Designing a minibinder against a bacterial HEPN domain-containing protein

The surface we are covering is a mostly helical patch on a bacterial HEPN domain-containing protein. It has a hydrophobic middle, lysines along its sides, acidic residues at one end, and an arginine and a tyrosine at the other. Our minibinder, 82 residues long, lays its second and third helices across it. All the structures here are predictions, and every gain or loss in binding is a computational model's assessment of them, with nothing measured.

Here is the target: MTKRFKDWIRQAESDLEHAGKSAKMRDFNWSCFASQQAAEKALKALYDYLGGEGWGHTIIKLLKDLPPEKVKVSEDLPGKAVYLDKLYILTRYPNGFDSGASIDFYTEREAEEAIKNAQDILSFVKAQIHQ

And here is the starting binder: MSLSAGGSALLREFLAEVGKPLSEMSYEELIDLAILVDDRVEEYMDRAMEAGDPEAMRSIVAQAASAFDLIADYLERREEEQ

Predicted starting complex, target first:
């Protein structure tokens, strides 16, 4: 077993802290991005803990591909994952678009929901590791 | 162009492949649909970027965001029914 999962957890916690700080500064796009990054790193920690490797940025894929014989995924998590994947899609591709209303960013409400959803995924991962 | 489930070409394509509306999909089917959308978005975006077509890129992102938003809403509804 490697020790990289603890480093992934620390990075996920740091990203979630940055997401909270960004939301307080009213930088809601950065907050949403950091929230997605926190969830991604949390799930990669769980993969590493289980002796595997998580690939990519898509939270729902990372969650779905967890080995069902080792991990029971809470039924409330897939919707939270898809929500974070929605928020990430605008940041995954270069900003070649001119949609001022949609680019005027995610709202405070969306950033708060992103943070909550990422926190729920991180808490789930920590519970799996600490069991 | 509509960003609703009825207006998203990506989502309409996938619903046609599945052969049922979102309202009839199970929890597991909704998850599988989200994964399918993500895979197709990646494929279509790669093609649009190679072609240097920013309007296509913009359309793909908007359609994908609308699809994910609806799928997430249906997943939340299923969870609340528990």
């Amino acid at each position: 077993m490697t020790k990289r999962f603890k480093d992934w957890i620390r990075q996920a916690e740091s990203d979630l802290e940055h997401a909270g700080k960004s939301a307080k500064m009213r930088d809601f796009n950065w907050s949403c991005f950091a929230s997605q990054q926190a969830a991604e790193k949390a799930l990669k920690a769980l993969y590493d803990y289980l002796g595997g490797e998580g690939w990519g940025h898509t939270i729902i894929k990372l969650l779905k591909d967890l080995p069902p014989e080792k991990v029971k995924v809470s039924e409330d998590l897939p919707g939270k994952a898809v929500y974070l994947d929605k928020l990430y899609i605008l940041t995954r591709y270069p900003n070649g678009f001119d949609s001022g209303a949609s680019i005027d960013f995610y709202t405070e409400r969306e950033a708060e929901e992103a943070i909550k959803n990422a926190q729920d995924i991180l808490s789930f991962v920590k519970a799996q590791i600490h069991q | 162009m509509s960003l609703s489930a009825g207006g998203s070409a990506l989502l309409r394509e996938f619903l046609a492949e599945v052969g049922k509306p979102l309202s009839e999909m199970s929890y597991e089917e909704l998850i599988d649909l989200a994964i399918l959308v993500d895979d197709r978005v990646e494929e279509y975006m790669d093609r649009a970027m190679e072609a240097g077509d920013p309007e296509a890129m913009r359309s793909i992102v908007a359609q994908a965001a609308s699809a994910f938003d609806l799928i997430a809403d249906y997943l939340e509804r299923r969870e609340e029914e528990q």

The binder's helix 2 runs past the target's Ile60, Lys61 and Lys64, while helix 3 covers the target's Val82, Lys86, Ile89 and Leu90. Each candidate changes the best design so far and is compared with it.

We begin with Y27D and I31Y, both on helix 2, and this candidate ranks far worse. The binder's Tyr27 rests against target Glu75 and Pro78 and hydrogen-bonds to the Glu75 backbone; aspartate keeps none of that. Tyrosine at 31 meets the same neighbours as isoleucine, while binder Asp38 loses its salt bridge to target Lys61. The missing ring, the new charge or the added bulk could be responsible.

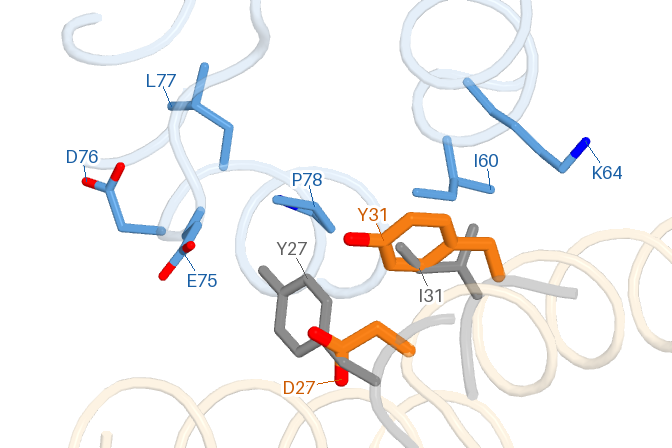
Y27D and I31Y, with old side chains in gray and new ones in orange, beside target Ile60, Lys64, Glu75 and Pro78 in blue. Dashes in these pictures mark polar contacts in a single prediction; the discussion ignores those that don't recur across predictions.

On helix 3, A64I with I71T underperforms badly in silico. Binder Ala64 only grazes target Ile89, and binder Ile71 sits against target Val82. The variant cannot be placed reliably, so crowding at 64 and a weakened hydrophobic contact at 71 are only guesses.

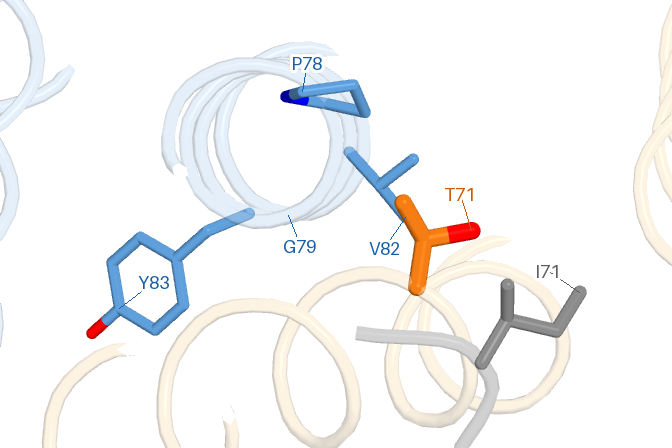
I71T, laid onto the earlier design's pose, near target Pro78, Gly79, Val82 and Tyr83.

Pairing A34Q with L75Y gives a much worse ranking. In the starting binder, Ala34 touches target Val82, and Leu75 lies over target Pro78 and Gly79. Both replacements are larger and more polar, which may suit this nonpolar patch poorly, but there is no trustworthy pose to check.

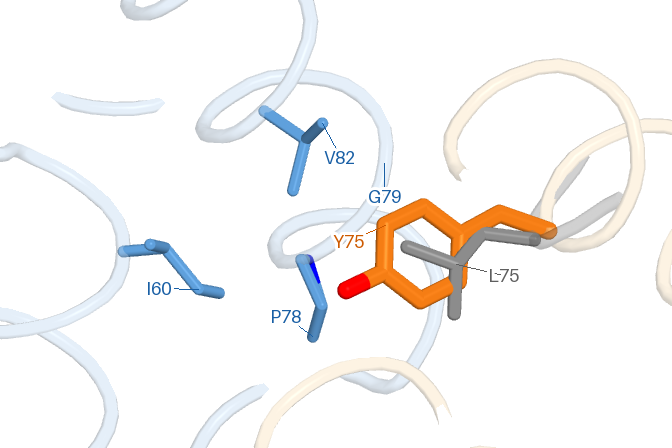
L75Y with target Ile60, Pro78, Gly79 and Val82.

Now take E28P and M45S, which leave the ranking about where it was. The binder gives up the salt bridge from Glu28 to target Lys64 and the contact from Met45 to target Tyr93. Its Met57 takes over against that tyrosine, perhaps compensating. We keep the starting design.

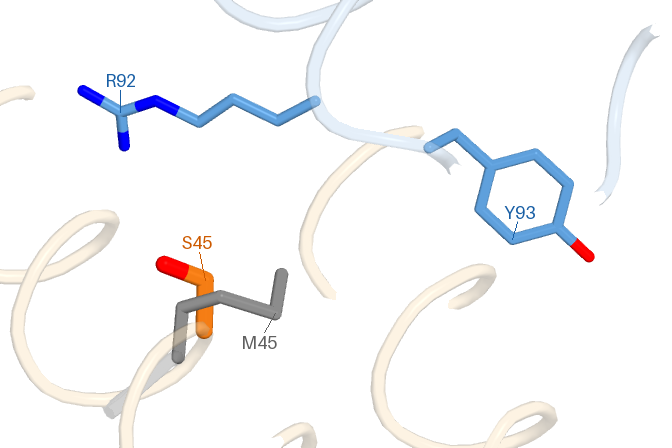
M45S beside target Arg92 and Tyr93.

The candidate carrying M49E and V61I outperforms the start in silico by a wide margin. On helix 2, Met49 leaned on target Tyr93, whereas glutamate forms a salt bridge with target Arg92. On helix 3, Val61 touched target Ile89, Leu90 and Phe97; the slightly larger isoleucine touches Leu90, Arg92 and Tyr93. Binder Met45 moves from target Tyr93 to Ile89 and Arg92, and binder Pro54 meets target Pro94. Complementary charge and fuller packing may both help, though we cannot separate them here. Both changes go forward in the best design so far.

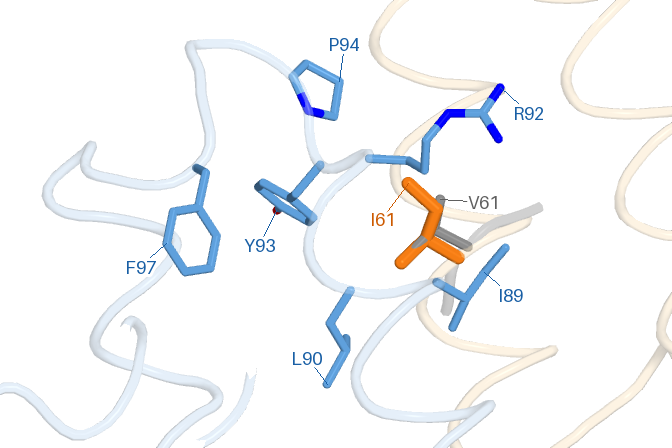
V61I among target Ile89, Leu90, Arg92, Tyr93 and Phe97.

From there, F68D with A72Y ranks far worse. The binder's Phe68 spreads across target Val82, Asp85, Lys86 and Ile89, and its Ala72 sits against that same valine. No dependable pose emerges. Plausibly, we have replaced a central hydrophobic ring with a charge that is costly to bury, and put a ring where there is little room.

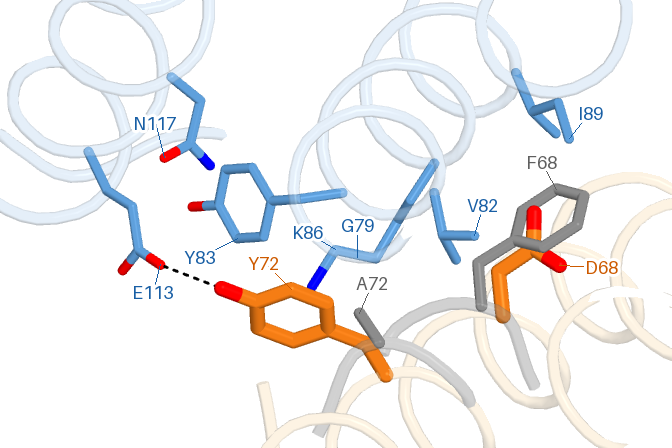
F68D and A72Y facing target Val82, Tyr83, Lys86 and Ile89.

With D39N and E49I, the candidate underperforms in silico. The salt bridge from binder Asp39 to target Lys61 becomes a hydrogen bond, and position 49 trades its bridge to target Arg92 for contact with Tyr93. Binder Met45 also slips back to that tyrosine. Removing negative charge opposite basic residues is a reasonable explanation, with neither change isolated.

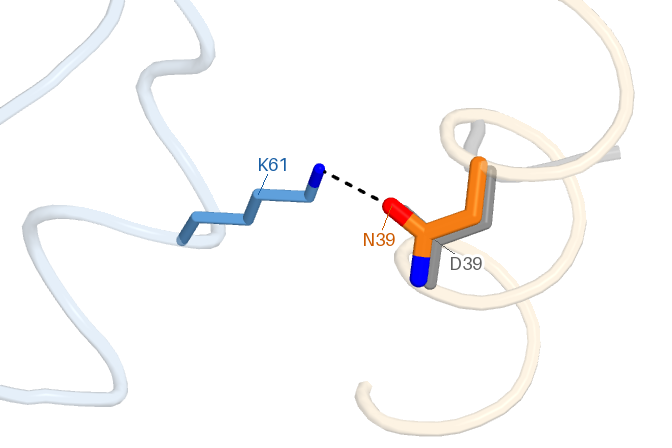
D39N opposite target Lys61.

Next come A34Y and D38T, and the ranking is much worse. Binder Ala34 just brushes target Val82, while binder Asp38 hydrogen-bonds to target Thr58 and pairs with Lys61. The variant's placement is uncertain. Still, this is another poor result involving a larger residue at 34, which suggests limited space there.

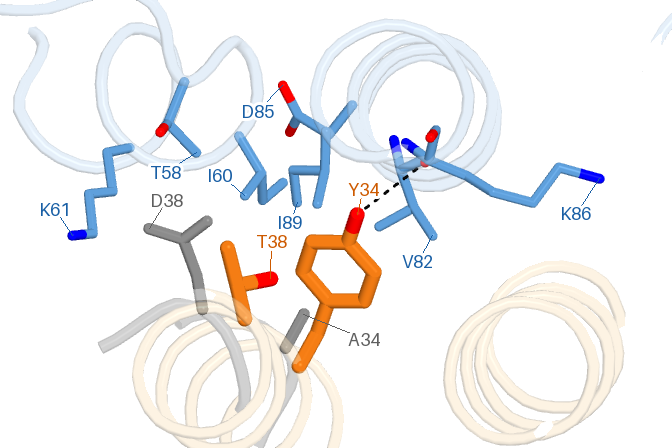
A34Y and D38T near target Thr58, Ile60, Lys61 and Val82.

E28R together with I35E ranks worse. Arginine at 28 drops the salt bridge to target Lys64. Glutamate at 35 supplies a new one, but it abandons isoleucine's contact with target Ile60 and comes close to the target's negatively charged Asp65. The new bridge apparently does not cover those costs.

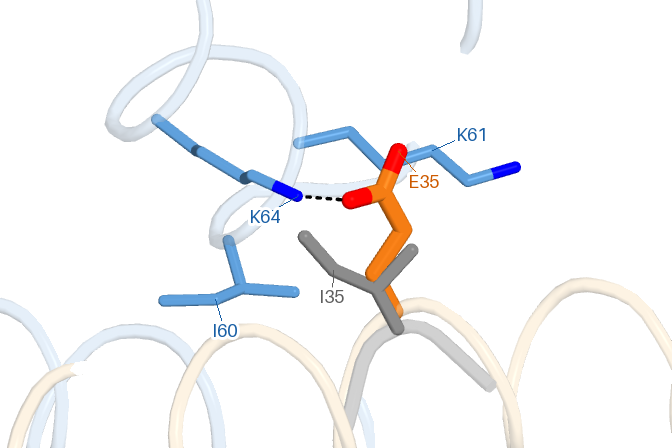
I35E alongside target Ile60, Lys61 and Lys64.

Combining I31Y with E42P produces a candidate that heavily underperforms in silico. The tyrosine keeps isoleucine's contacts with target Ile60 and Pro78 and adds Lys64, but the proline loses glutamate's salt bridge to target Arg92. The binder shifts, and its Ile35 comes away from target Ile60 and Lys64. Proline can distort a helix, although Tyr31 is also suspect, having appeared in an earlier large loss.

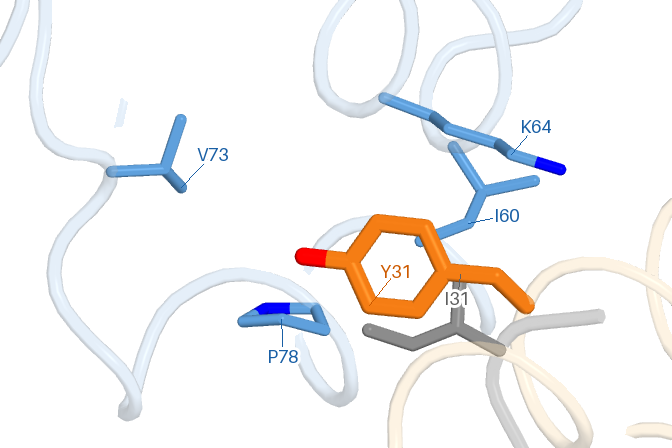
I31Y with target Ile60, Lys64, Val73 and Pro78.

Consider Y27F and E79A, which together rank better. Phenylalanine gives up the hydrogen bond to the backbone of target Glu75 yet stays against Glu75 and Pro78, so the hydroxyl looks dispensable. Position 79 exchanges contact with target Asp76 for Glu75, which binder Gln82 now reaches too. Taking a glutamate away from this acidic loop may relieve repulsion. We carry both changes forward, alongside M49E and V61I.

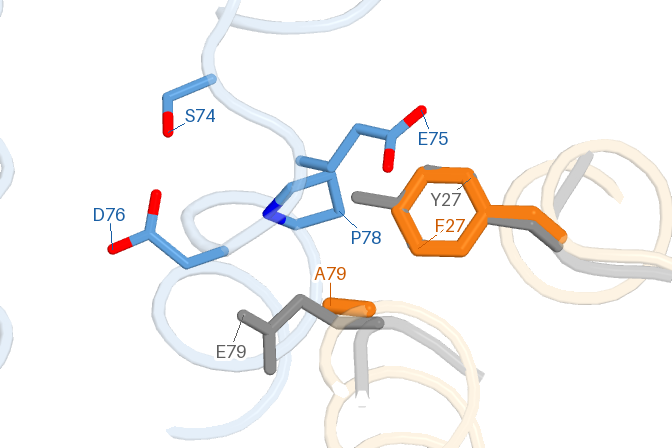
Y27F and E79A around target Ser74, Glu75, Asp76 and Pro78.

Against this new baseline, D32E with D39Y ranks about the same. The binder loses its salt bridges from position 32 to target Lys64 and from positions 38 and 39 to target Lys61, while its Val41 picks up target Ile89. Those bridges may contribute little, as often happens where water competes for the charges. Neither change is kept.

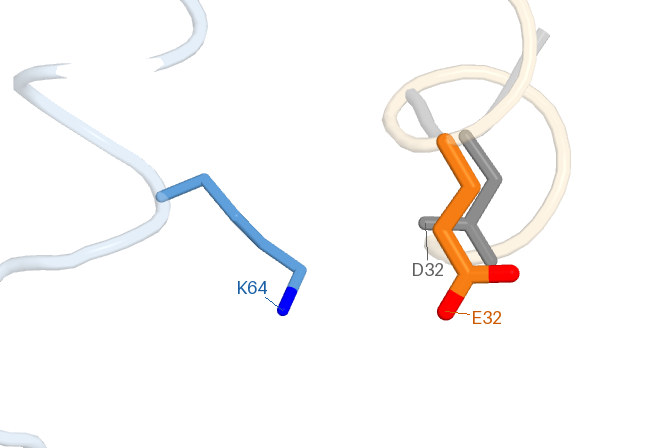
D32E next to target Lys64.

D39L and L75Y, taken together, rank far worse. Leucine at 39 loses the bridge to target Lys61, but we have just seen that loss tolerated. Suspicion therefore falls on Tyr75, which gains a hydrogen bond to the backbone of target Glu75 while giving up leucine's contact with Val82. Binder Phe27 also leaves target Pro78, perhaps displaced by the new ring.

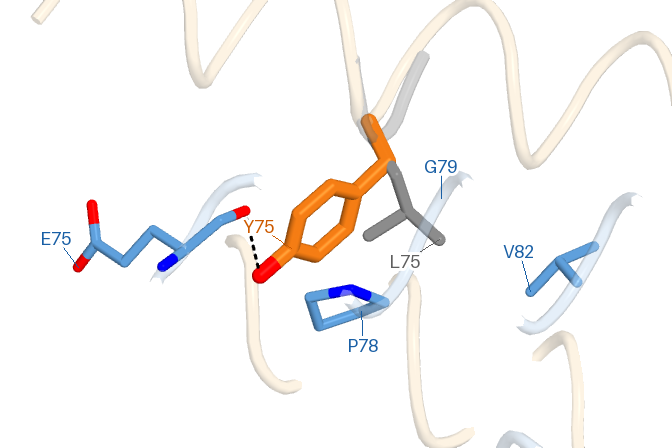
L75Y over target Glu75, Pro78, Gly79 and Val82.

The candidate with I31V and I35V comes out roughly level in silico. Position 31 keeps target Ile60 and swaps Pro78 for Lys64, while position 35 retains only target Lys61. Binder Ala34 and Ala65 settle against target Val82 and Leu90, respectively, possibly making up for the shorter side chains. Even the bridge from binder Glu49 to target Arg92 disappears without an evident net cost. The isoleucines stay.

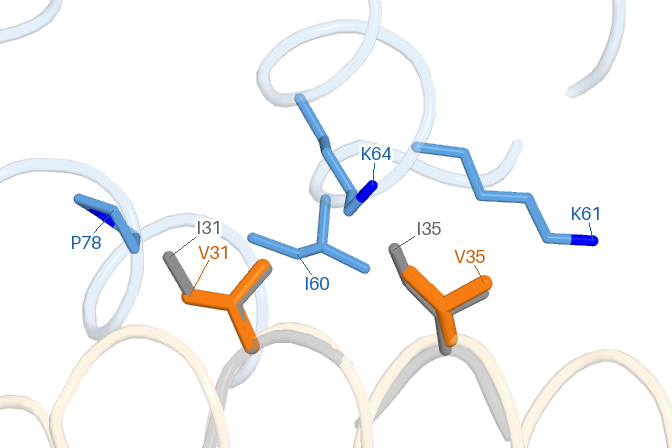
I31V and I35V facing target Ile60, Lys61, Lys64 and Pro78.

Making D39E and I61V hardly moves the ranking. Glutamate at 39 fails to hold target Lys61. Valine keeps target Ile89 and Leu90 but releases Arg92 and Tyr93, and the binder's Met45 and Met57 cover that tyrosine instead. This hints that M49E mattered more in the earlier gain, yet its salt bridge is absent here too, so the contacts leave the matter open. We adopt neither change.

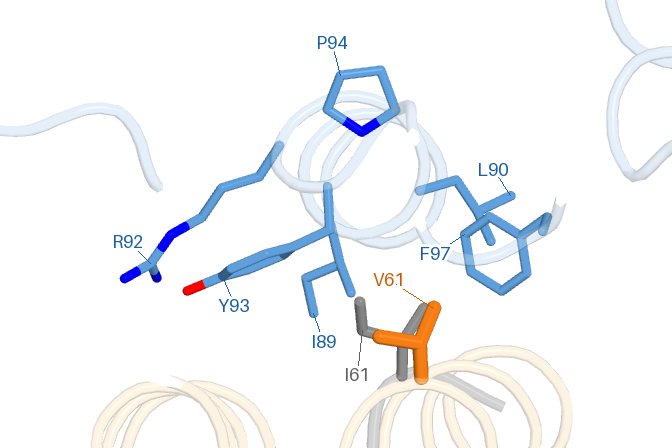
I61V near target Ile89, Leu90, Arg92 and Tyr93.

A34F plus I61A underperforms sharply in silico. Where alanine at 34 scarcely reached target Val82, phenylalanine presses on Ile60, Val82 and Asp85. Alanine at 61 leaves the target's Ile89, Leu90, Arg92 and Tyr93 for Gly96. The binder moves, and its Phe27, Ile31 and Ile35 all shed contacts. A wedge in one place and a hollow in another could account for that.

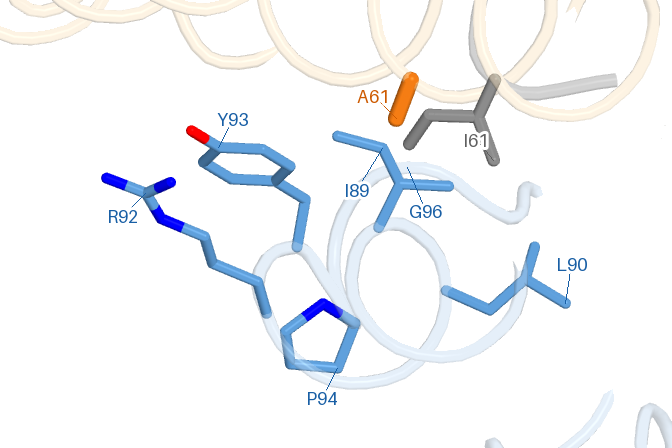
I61A with target Ile89, Leu90, Arg92, Tyr93 and Gly96.

For F27W with D38K, the ranking is essentially unchanged. Tryptophan preserves the ring contacts with target Glu75 and Pro78 and adds a backbone hydrogen bond. Lysine cannot pair with target Lys61 as aspartate did, but it still hydrogen-bonds to target Thr58 and also reaches His57 and Ile89. That may be why the charge reversal is tolerated. The best design so far stands.

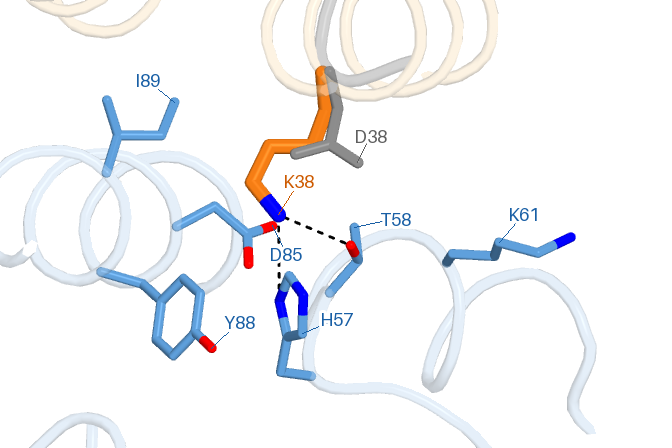
D38K among target His57, Thr58, Lys61 and Ile89.

D38A and R58A give a candidate that ranks on a par with it and is also set aside. Alanine at 38 loses the polar links to target Thr58 and Lys61, while alanine at 58 touches target Tyr93 and Pro94 just as arginine did. Neither original side chain appears essential.

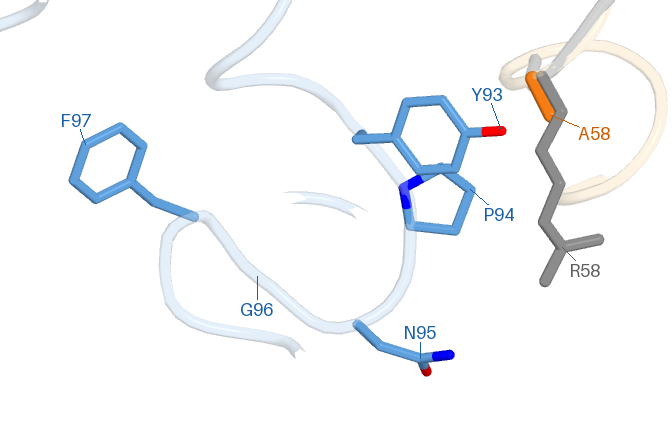
R58A beside the target's Tyr93, Pro94, Asn95, Gly96 and Phe97.

With I61F and A79R, the design ranks worse. Phenylalanine keeps target Ile89 and Leu90 but turns from Arg92 and Tyr93 to Phe97 and Phe105. The pose shifts, and binder Met45 and Glu49 both lose target Arg92. Arginine at 79 retains target Glu75 and adds Asp76, without forming a salt bridge. An oversized ring at 61 seems the likelier cause, though it is not tested alone.

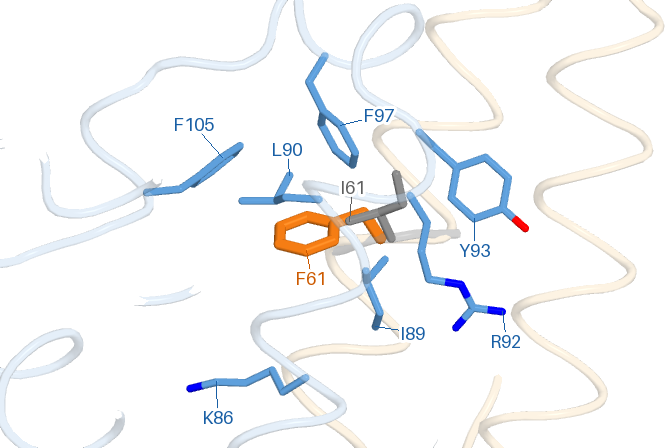
I61F among target Ile89, Leu90, Arg92, Tyr93, Phe97 and Phe105.

The best design overall therefore carries Y27F, M49E, V61I and E79A. It ranks far better than the start, and its interface is predicted with confidence.

Here is its sequence: MSLSAGGSALLREFLAEVGKPLSEMSFEELIDLAILVDDRVEEYMDRAEEAGDPEAMRSIIAQAASAFDLIADYLERRAEEQ

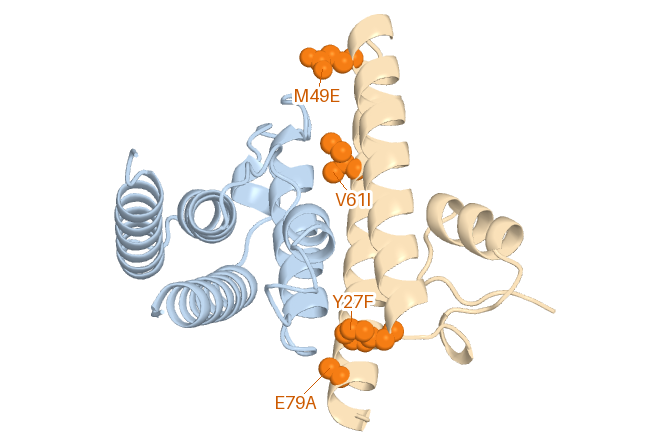
The whole final complex, with the target in pale blue, the binder in pale orange, and the side chains changed by Y27F, M49E, V61I and E79A as orange spheres.

So what does this target want? Bearing in mind that every change came paired with another, the predictions favor a closely fitted hydrophobic face. On the binder, that means Phe68, Ile71 and Leu75 around target Val82, with small residues at 34, 64 and 72. It means isoleucine or valine at 31 and 35, near target Ile60, and again at 61, against target Ile89 and Leu90. An aromatic ring at 27 covers target Pro78.

At the ends of the patch, the predictions favor glutamate at binder position 49, near target Arg92, and a small neutral residue at 79, by the acidic loop. Individual salt bridges seem less important than packing, since binder positions 28, 32, 38 and 39 can each lose theirs in a candidate that holds its rank.

The things to avoid are those that accompany weaker predicted binding: bulk at 34, 64 or 72, tyrosine at 31 or 75, acidic or polar replacements at 27, 35, 68 or 71, a very small or aromatic residue at 61, and proline at 42, in the body of helix 2.